The target, an NAD-binding protein from Pseudomonadaceae: LLIRHHDVLARFLSRTGGVIQPPQAEEVEIAAQTARYRDHVIVCGAGELGLTVSEILRHAGVAHLLLEADAQKVEAARAAGAPVFHGDASRPDALLAAGLTHAHLVVLTCAHA

The starting binder, an 86-residue minibinder: QNFYLEEGDVSLEYDGERGRAVLTLDPRDARRIKRGARRLYEAIERRGPEPSEASEILRRKLSALAAAAEPDDEEAFLRRFREALQ

Backbone model:
Amino acid sequence: LLIRHHDVLARFLSRTGGVIQPPQAEEVEIAAQTARYRDHVIVCGAGELGLTVSEILRHAGVAHLLLEADAQKVEAARAAGAPVFHGDASRPDALLAAGLTHAHLVVLTCAHA
Amino acid sequence: QNFYLEEGDVSLEYDGERGRAVLTLDPRDARRIKRGARRLYEAIERRGPEPSEASEILRRKLSALAAAAEPDDEEAFLRRFREALQ
């Protein structure tokens, strides 16, 4: 039972690339807009499932944000009032920009590449 | 303290060094999400990390996720949920 602290998140991030990539412009914007977020939930994906999770969290008064790479899904989620940001959650830098070091829960709604 | 729990379409991995959990949801059925979150919440109550600010925040978030879609009375839900585990 000597299991690693090697986590599902590390495997999720590895799926989309093991190669370090340059920073993306939307990640700078995410970091600026979420600089004060603490103890929040990061929801990866803003499709039907991600928005359902977001609605549950909102109803329960739990601070959160969503990351979504598809610009059309971002626009739809914003129209629905969800706290979504345009970003590729499979990139470590996007999660860091969203305050990963201060978040206590990450929800993956796009578990497959 | 690290642990990994899985129930059908839902899994939870807790990283004690970072004080962070990762919840993975299969998009097939919202009812499975609630059921899985309930089972994960109960596992944390039985064998969860030592009390700390991080573990209490995690417990609160998972409880909220498990409860928020259904009952009018969260306190009653949590009470009945705990009783059902005995």
């Amino acid at each position: 039972l000597l299991i690693r602290h090697h986590d599902v998140l590390a495997r999720f991030l590895s799926r989309t690339g093991g190669v370090i990539q340059p920073p993306q412009a939307e990640e700078v914007e995410i970091a600026a807009q979420t600089a004060r977020y603490r103890d929040h939930v990061i929801v990866c994906g803003a499709g039907e499932l991600g928005l359902t999770v977001s609605e549950i969290l909102r109803h329960a008064g739990v601070a959160h944000l969503l990351l979504e790479a598809d610009a059309q899904k971002v626009e739809a989620a914003r129209a629905a009032g969800a706290p979504v940001f345009h970003g590729d959650a499979s990139r470590p830098d996007a999660l860091l920009a969203a305050g990963l070091t201060h978040a206590h829960l990450v929800v993956l709604t796009c578990a497959h590449a | 303290q690290n642990f990994y729990l899985e129930e059908g379409d839902v899994s939870l991995e807790y990283d004690g060094e970072r004080g962070r959990a990762v919840l993975t949801l299969d998009p097939r059925d919202a009812r499975r999400i609630k059921r899985g979150a309930r089972r994960l919440y109960e596992a944390i109550e039985r064998r969860g990390p030592e009390p700390s600010e991080a573990s209490e925040i995690l417990r609160r978030k998972l409880s909220a996720l498990a409860a928020a879609a259904e009952p009018d009375d969260e306190e009653a839900f949590l009470r009945r949920f705990r009783e059902a585990l005995q």

All structures and binding effects described here were computed, and none was measured. In the starting model, the binder's third strand paired with the target's backbone at H104, V106 and L108. Its second helix lay across a neighboring, largely nonpolar patch that included target I56, V62 and L105. Each candidate introduced replacements into the baseline, the best binder up to that point.

## Candidate 1

A21R changed a strand residue whose backbone hydrogen-bonded to target H104 and V106, while A54L enlarged a helix residue that grazed target H104. Predicted binding was far weaker, and no reliable complex emerged. Either larger side chain may have crowded the interface.

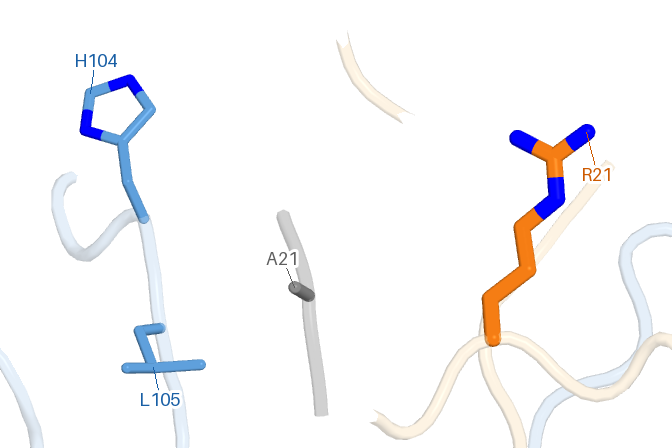
A21R beside target H104 and L105, with the old side chain gray, the new one orange and target residues blue. In every panel, a dashed line is a polar contact in that particular model; the text counts only contacts that most of the models share.

## Candidate 2

E13Y removed a glutamate that touched target V8 and lay near the like charge of target D7. G19Y replaced a glycine at the edge of target H104. The pair made predicted binding much weaker and left the pose uncertain. Two bulky rings, or the loss of glycine's flexibility, could have outweighed any relief of repulsion.

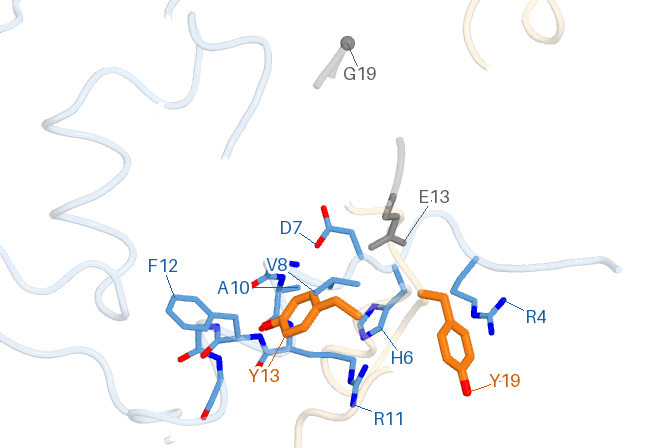
E13Y and G19Y near target residues including D7, V8 and F12.

## Candidate 3

E17L altered a loop residue without steady target contact. V22L lengthened a side chain resting on target L9 and L108, and I57E charged one lying against target D39 and H104. Predicted binding weakened sharply, with no dependable pose. Repulsion from target D39 or crowding at binder position 22 was plausible, but neither was isolated.

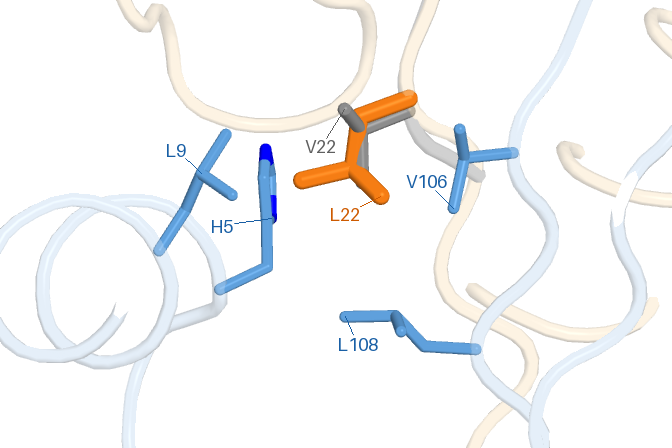
V22L among target H5, L9, V106 and L108.

## Candidate 4

K61I replaced a helix lysine that hydrogen-bonded to the backbone of target D39 and touched target H40, V41, V62 and L105. Predicted binding was stronger, and this became the baseline. The isoleucine met target L57, while binder I57 gained contact with target V62. A compact hydrocarbon probably suited this greasy patch better than a charge, which is costly to bury.

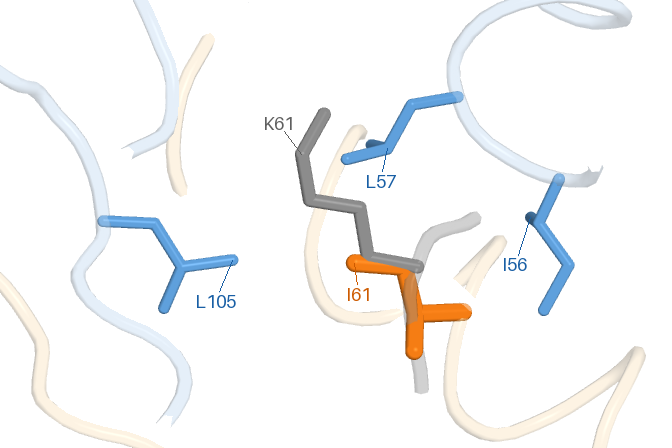
K61I with target I56, L57 and L105.

## Candidate 5

A21W changed the alanine paired with target H104 and V106, R28H a loop residue brushing target H112, and I61Y the isoleucine against target L57. The result was weaker predicted binding. Binder W21 kept the backbone bonds and added target L105, and Y61 reached target V53, I56 and L57. However, binder R60 and A64 lost their contacts, suggesting that the added bulk displaced the helix.

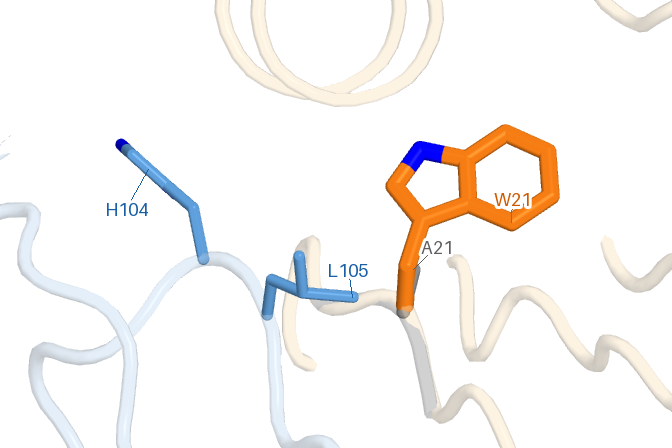
A21W next to target H104 and L105.

## Candidate 6

L25R replaced a leucine that lay against target L49 and V107 and shared backbone bonding with target L108. P27A removed a proline skimming target L49 and T109. Predicted binding became far weaker, and the binder could not be placed reliably. Arginine was probably ill suited to the nonpolar site, although losing proline's rigidity may also have mattered.

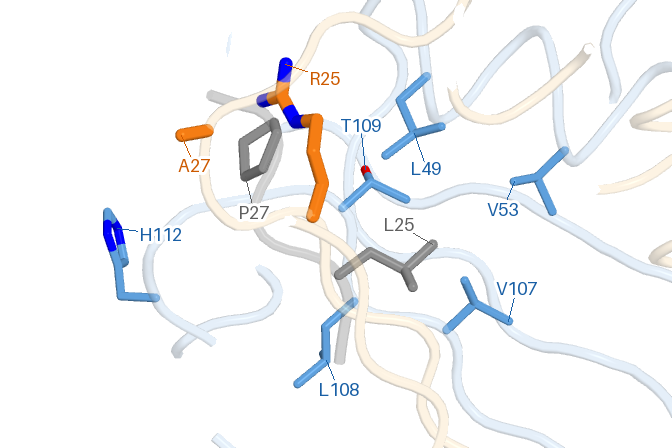
L25R and P27A near target L49, V107, L108 and T109.

## Candidate 7

T24D changed a strand residue lightly touching target V8 and L108, while L65E and E74Y changed helix residues then lacking steady target contact. Much weaker predicted binding followed, without a trustworthy pose. The contacts offered little explanation, though a charge at binder position 65 might have disturbed the helix's packing.

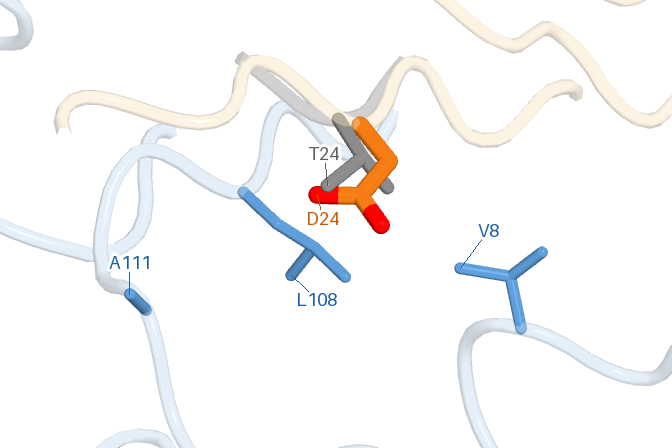
T24D with target V8, L108 and A111.

## Candidate 8

F3V shortened a residue with no steady target contact, and A54D changed the alanine now resting on target H104. Predicted binding was far weaker. The aspartate formed a hydrogen bond to that histidine, but binder R60 left target A60. The bond may not have repaid the cost of stripping water from a carboxylate, or F3V may have unsettled the fold.

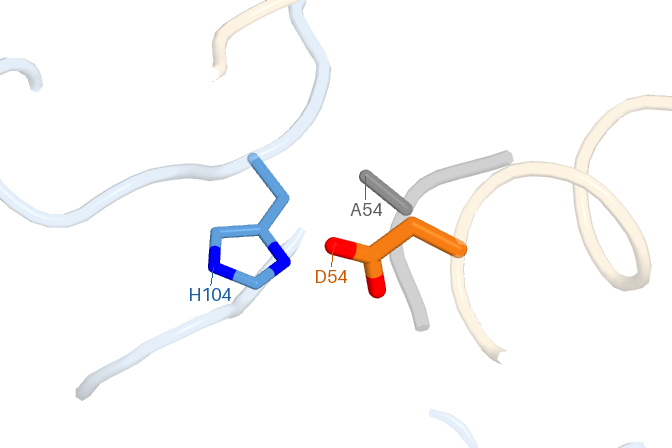
A54D beside target H104.

## Candidate 9

F3L and E74T altered residues without steady target contact, and L78N replaced a leucine against target T52. Predicted binding stayed about the same, so the baseline stood. New hydrogen bonds joined binder T74 to target E48 and binder E53 to target H104, while N78 only grazed target T52. These small gains and losses may have cancelled.

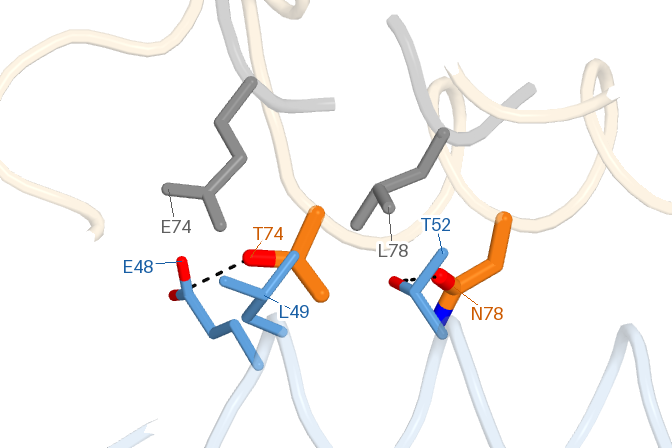
L78N and E74T near target E48, L49 and T52.

## Candidate 10

I33T changed a first-helix residue that no longer held a steady contact, and A54P replaced the alanine against target H104. Together they gave stronger predicted binding and were carried forward. Binder T33 and A30 met target L49, P27 reached target C110, and P54 stayed on target H104. Proline, often tolerated near a helix's start, may have steadied that contact, but its share of the gain was unresolved.

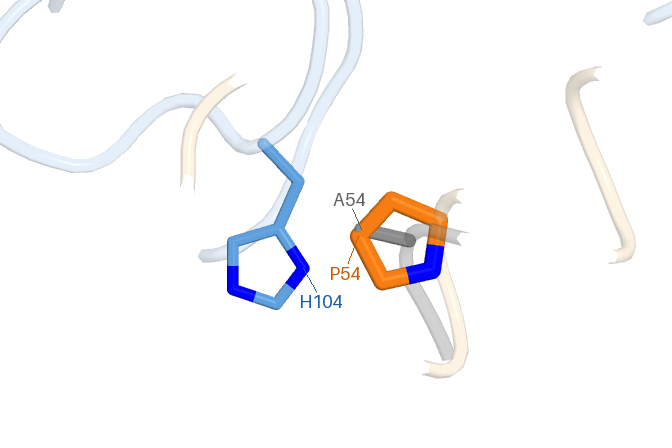
A54P beside target H104.

## Candidate 11

R20K replaced an arginine that touched target L100 and H104 and bonded to the former's backbone. E53R reversed a charge lacking steady contact, and F81T removed a ring from target I56 and H59. Predicted binding grew stronger, and all three entered the baseline.

Binder K20 lay on target F12 and bonded to the backbones of target T101 and A103. Binder R53 met target H104, while T81 made no steady contact. The charge reversal may have helped, since E53 had sat near the acidic target D39 in the starting model.

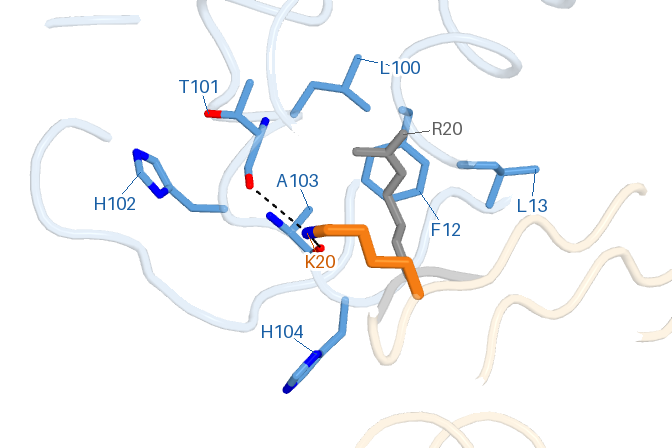
R20K among target F12, L100, T101, A103 and H104.

## Candidate 12

T24D returned, at a position now touching target L108, together with P49L in a binder loop without steady target contact. Stronger predicted binding made this the new baseline. Binder D24 kept target L108 and hydrogen-bonded to target H112, and binder R28 reached target A111. The binder's new leucine made no steady contact, so any contribution was probably indirect. In hindsight, T24D seemed an unlikely cause of candidate 7's decline.

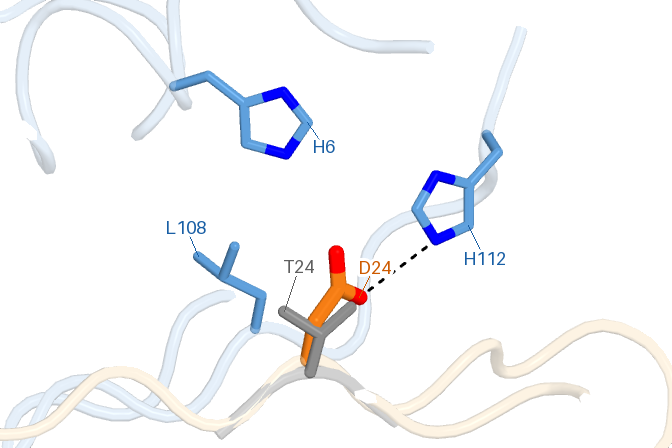
T24D with target H6, L108 and H112.

## Candidate 13

D15F replaced an aspartate just reaching target L13, and L65K a leucine now resting on target I56. Predicted binding was much weaker, and no convincing pose remained. As in candidate 7, a charge had replaced binder L65, which cast suspicion on that position without clearing D15F.

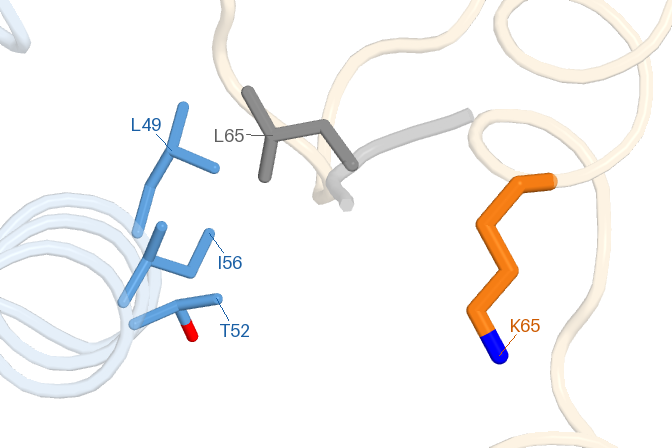
L65K near target L49, T52 and I56.

## Candidate 14

K20R alone exchanged the lysine that touched target F12 and bonded to target T101 and A103. Predicted binding hardly changed, and lysine was retained. Arginine also lay on target F12, bonding to its backbone and that of target T101. Either long, basic side chain apparently served, suggesting that candidate 11's gain came mainly from its other replacements.

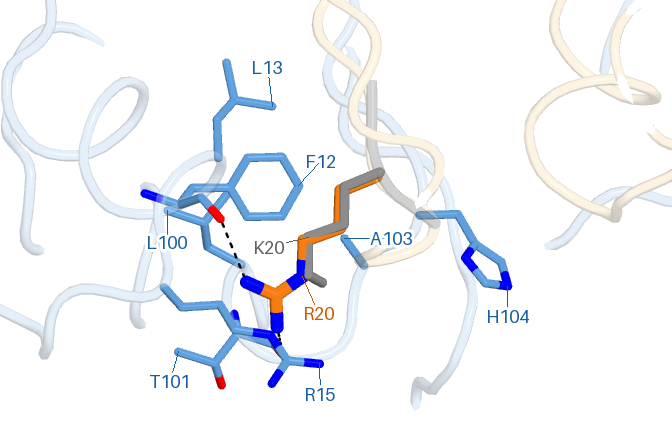
K20R among target F12, R15, T101 and A103.

## Candidate 15

D24T removed the aspartate that touched target L108 and bonded to target H112, while E83R changed a residue without steady contact. Predicted binding was essentially unchanged, and neither was kept. Threonine preserved contact with target L108 but lost the bond, and binder R28 left target A111. That bond therefore seemed dispensable, unless E83R compensated.

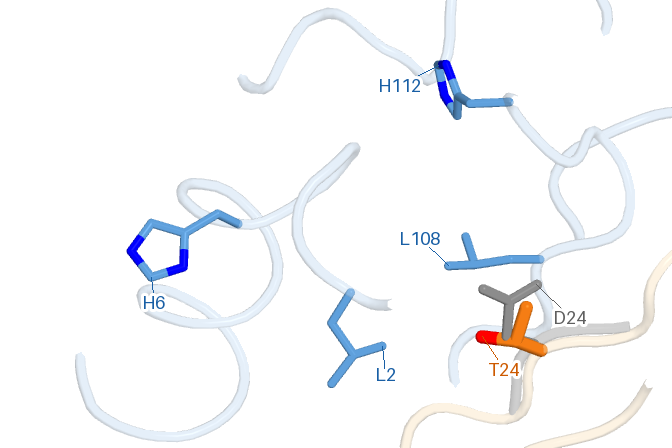
D24T with target H6, L108 and H112.

## Candidate 16

L23F and L25Q replaced two strand leucines that lay against target V107, the second also touching target L49. Both had shared backbone bonds with the target strand. Predicted binding turned far weaker. The pose shifted: binder F23 lost its bond to target V106, Q25 lost target V107 and L108, and G19 now paired with target H104 and V106. A bulky ring and a polar amide together appeared to have disrupted the strand's alignment.

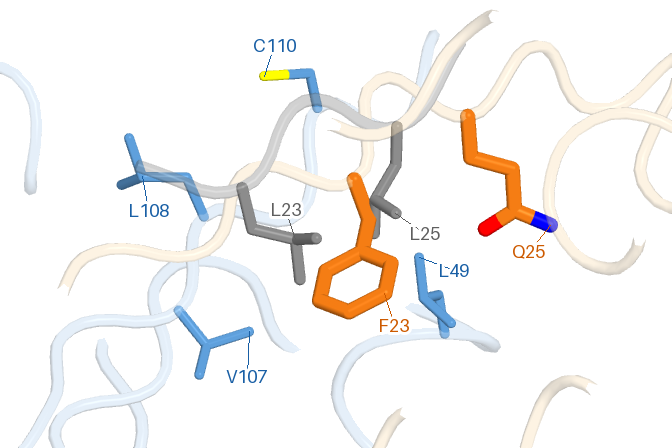
L23F and L25Q with target L49, V107, L108 and C110.

## Candidate 17

K20R again replaced the lysine at target F12, T101 and A103, this time with R53K at the contact with target H104. No appreciable change in predicted binding resulted, and the baseline remained. Binder K53 kept its contact, while R20 held target F12 and T101 but approached the like charge of target R15. Lysine and arginine seemed interchangeable at both positions.

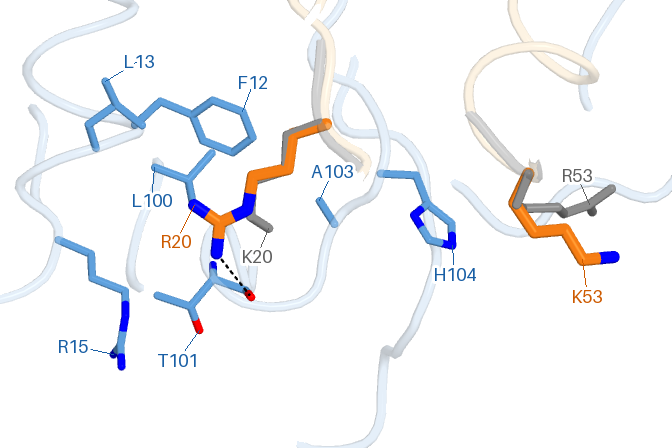
K20R and R53K near target F12, R15, T101 and H104.

## Candidate 18

L65N alone replaced the leucine against target I56. Predicted binding was far weaker, with no credible pose. This isolated position 65 and was consistent with the glutamate and lysine results. A nonpolar side chain was probably needed to cover target I56, support the binder's fold, or both.

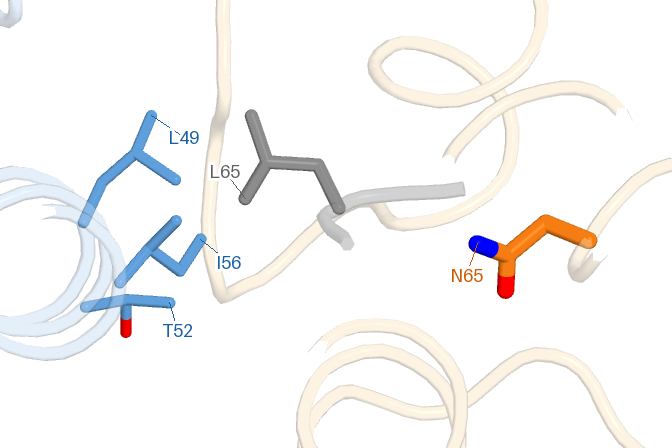
L65N near target L49, T52 and I56.

## Candidate 19

I57A shortened a helix residue resting on target V41 and V62. Predicted binding remained about level, and isoleucine stayed. Alanine only brushed target V41, H104 and L105, and binder G19 and K20 lost hydrogen bonds, while R53 gained target D39. Bulk here seemed optional, perhaps because the new contact offset the losses.

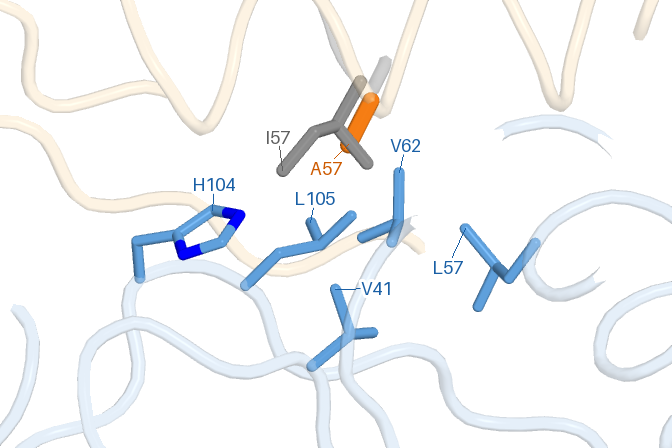
I57A among target V41, L57, V62, H104 and L105.

## The final design

Candidate 12 was the best overall: QNFYLEEGDVSLEYDGERGKAVLDLDPRDARRTKRGARRLYEAIERRGLEPSRPSEILRRILSALAAAAEPDDEEAFLRRTREALQ

It carried R20K, T24D, I33T, P49L, E53R, A54P, K61I and F81T. Its predicted binding was far stronger than the starting binder's, and its interface was modelled with confidence.

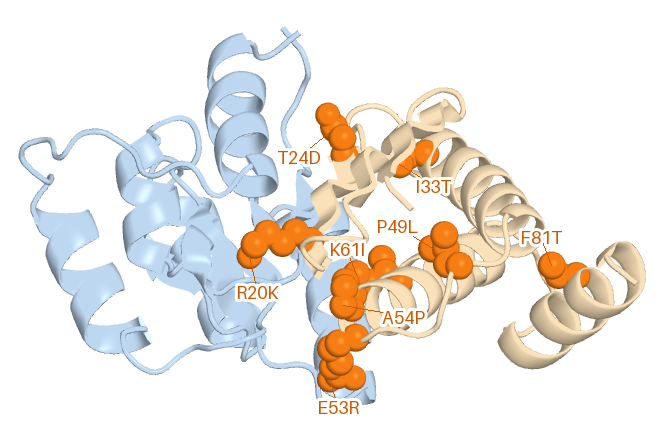
The final complex, with the target pale blue, the binder pale orange and side chains differing from the start as orange spheres.

The predictions favored a binder strand whose residues 21, 23 and 25 paired with the backbone of target H104, V106 and L108. Modest nonpolar side chains suited this strand: A21, V22 against target L9, F12 and L108, and leucines at 23 and 25 over target V107. Beside it, the binder's helix did best with I61 against target L57 and L65 against target I56, the positions with the clearest single-replacement evidence.

The rim allowed more choice. Lysine or arginine served at binder positions 20 and 53, aspartate or threonine at 24, and isoleucine or alanine at 57, while proline suited 54. The predictions argued against polar or charged residues at 65 and lysine at 61. Less certainly, because the replacements came in groups, they disfavored polar residues at 25, acids at 54 and 57, and added bulk along the paired strand or at 61. Extra hydrogen bonds alone were a poor guide to stronger predicted binding.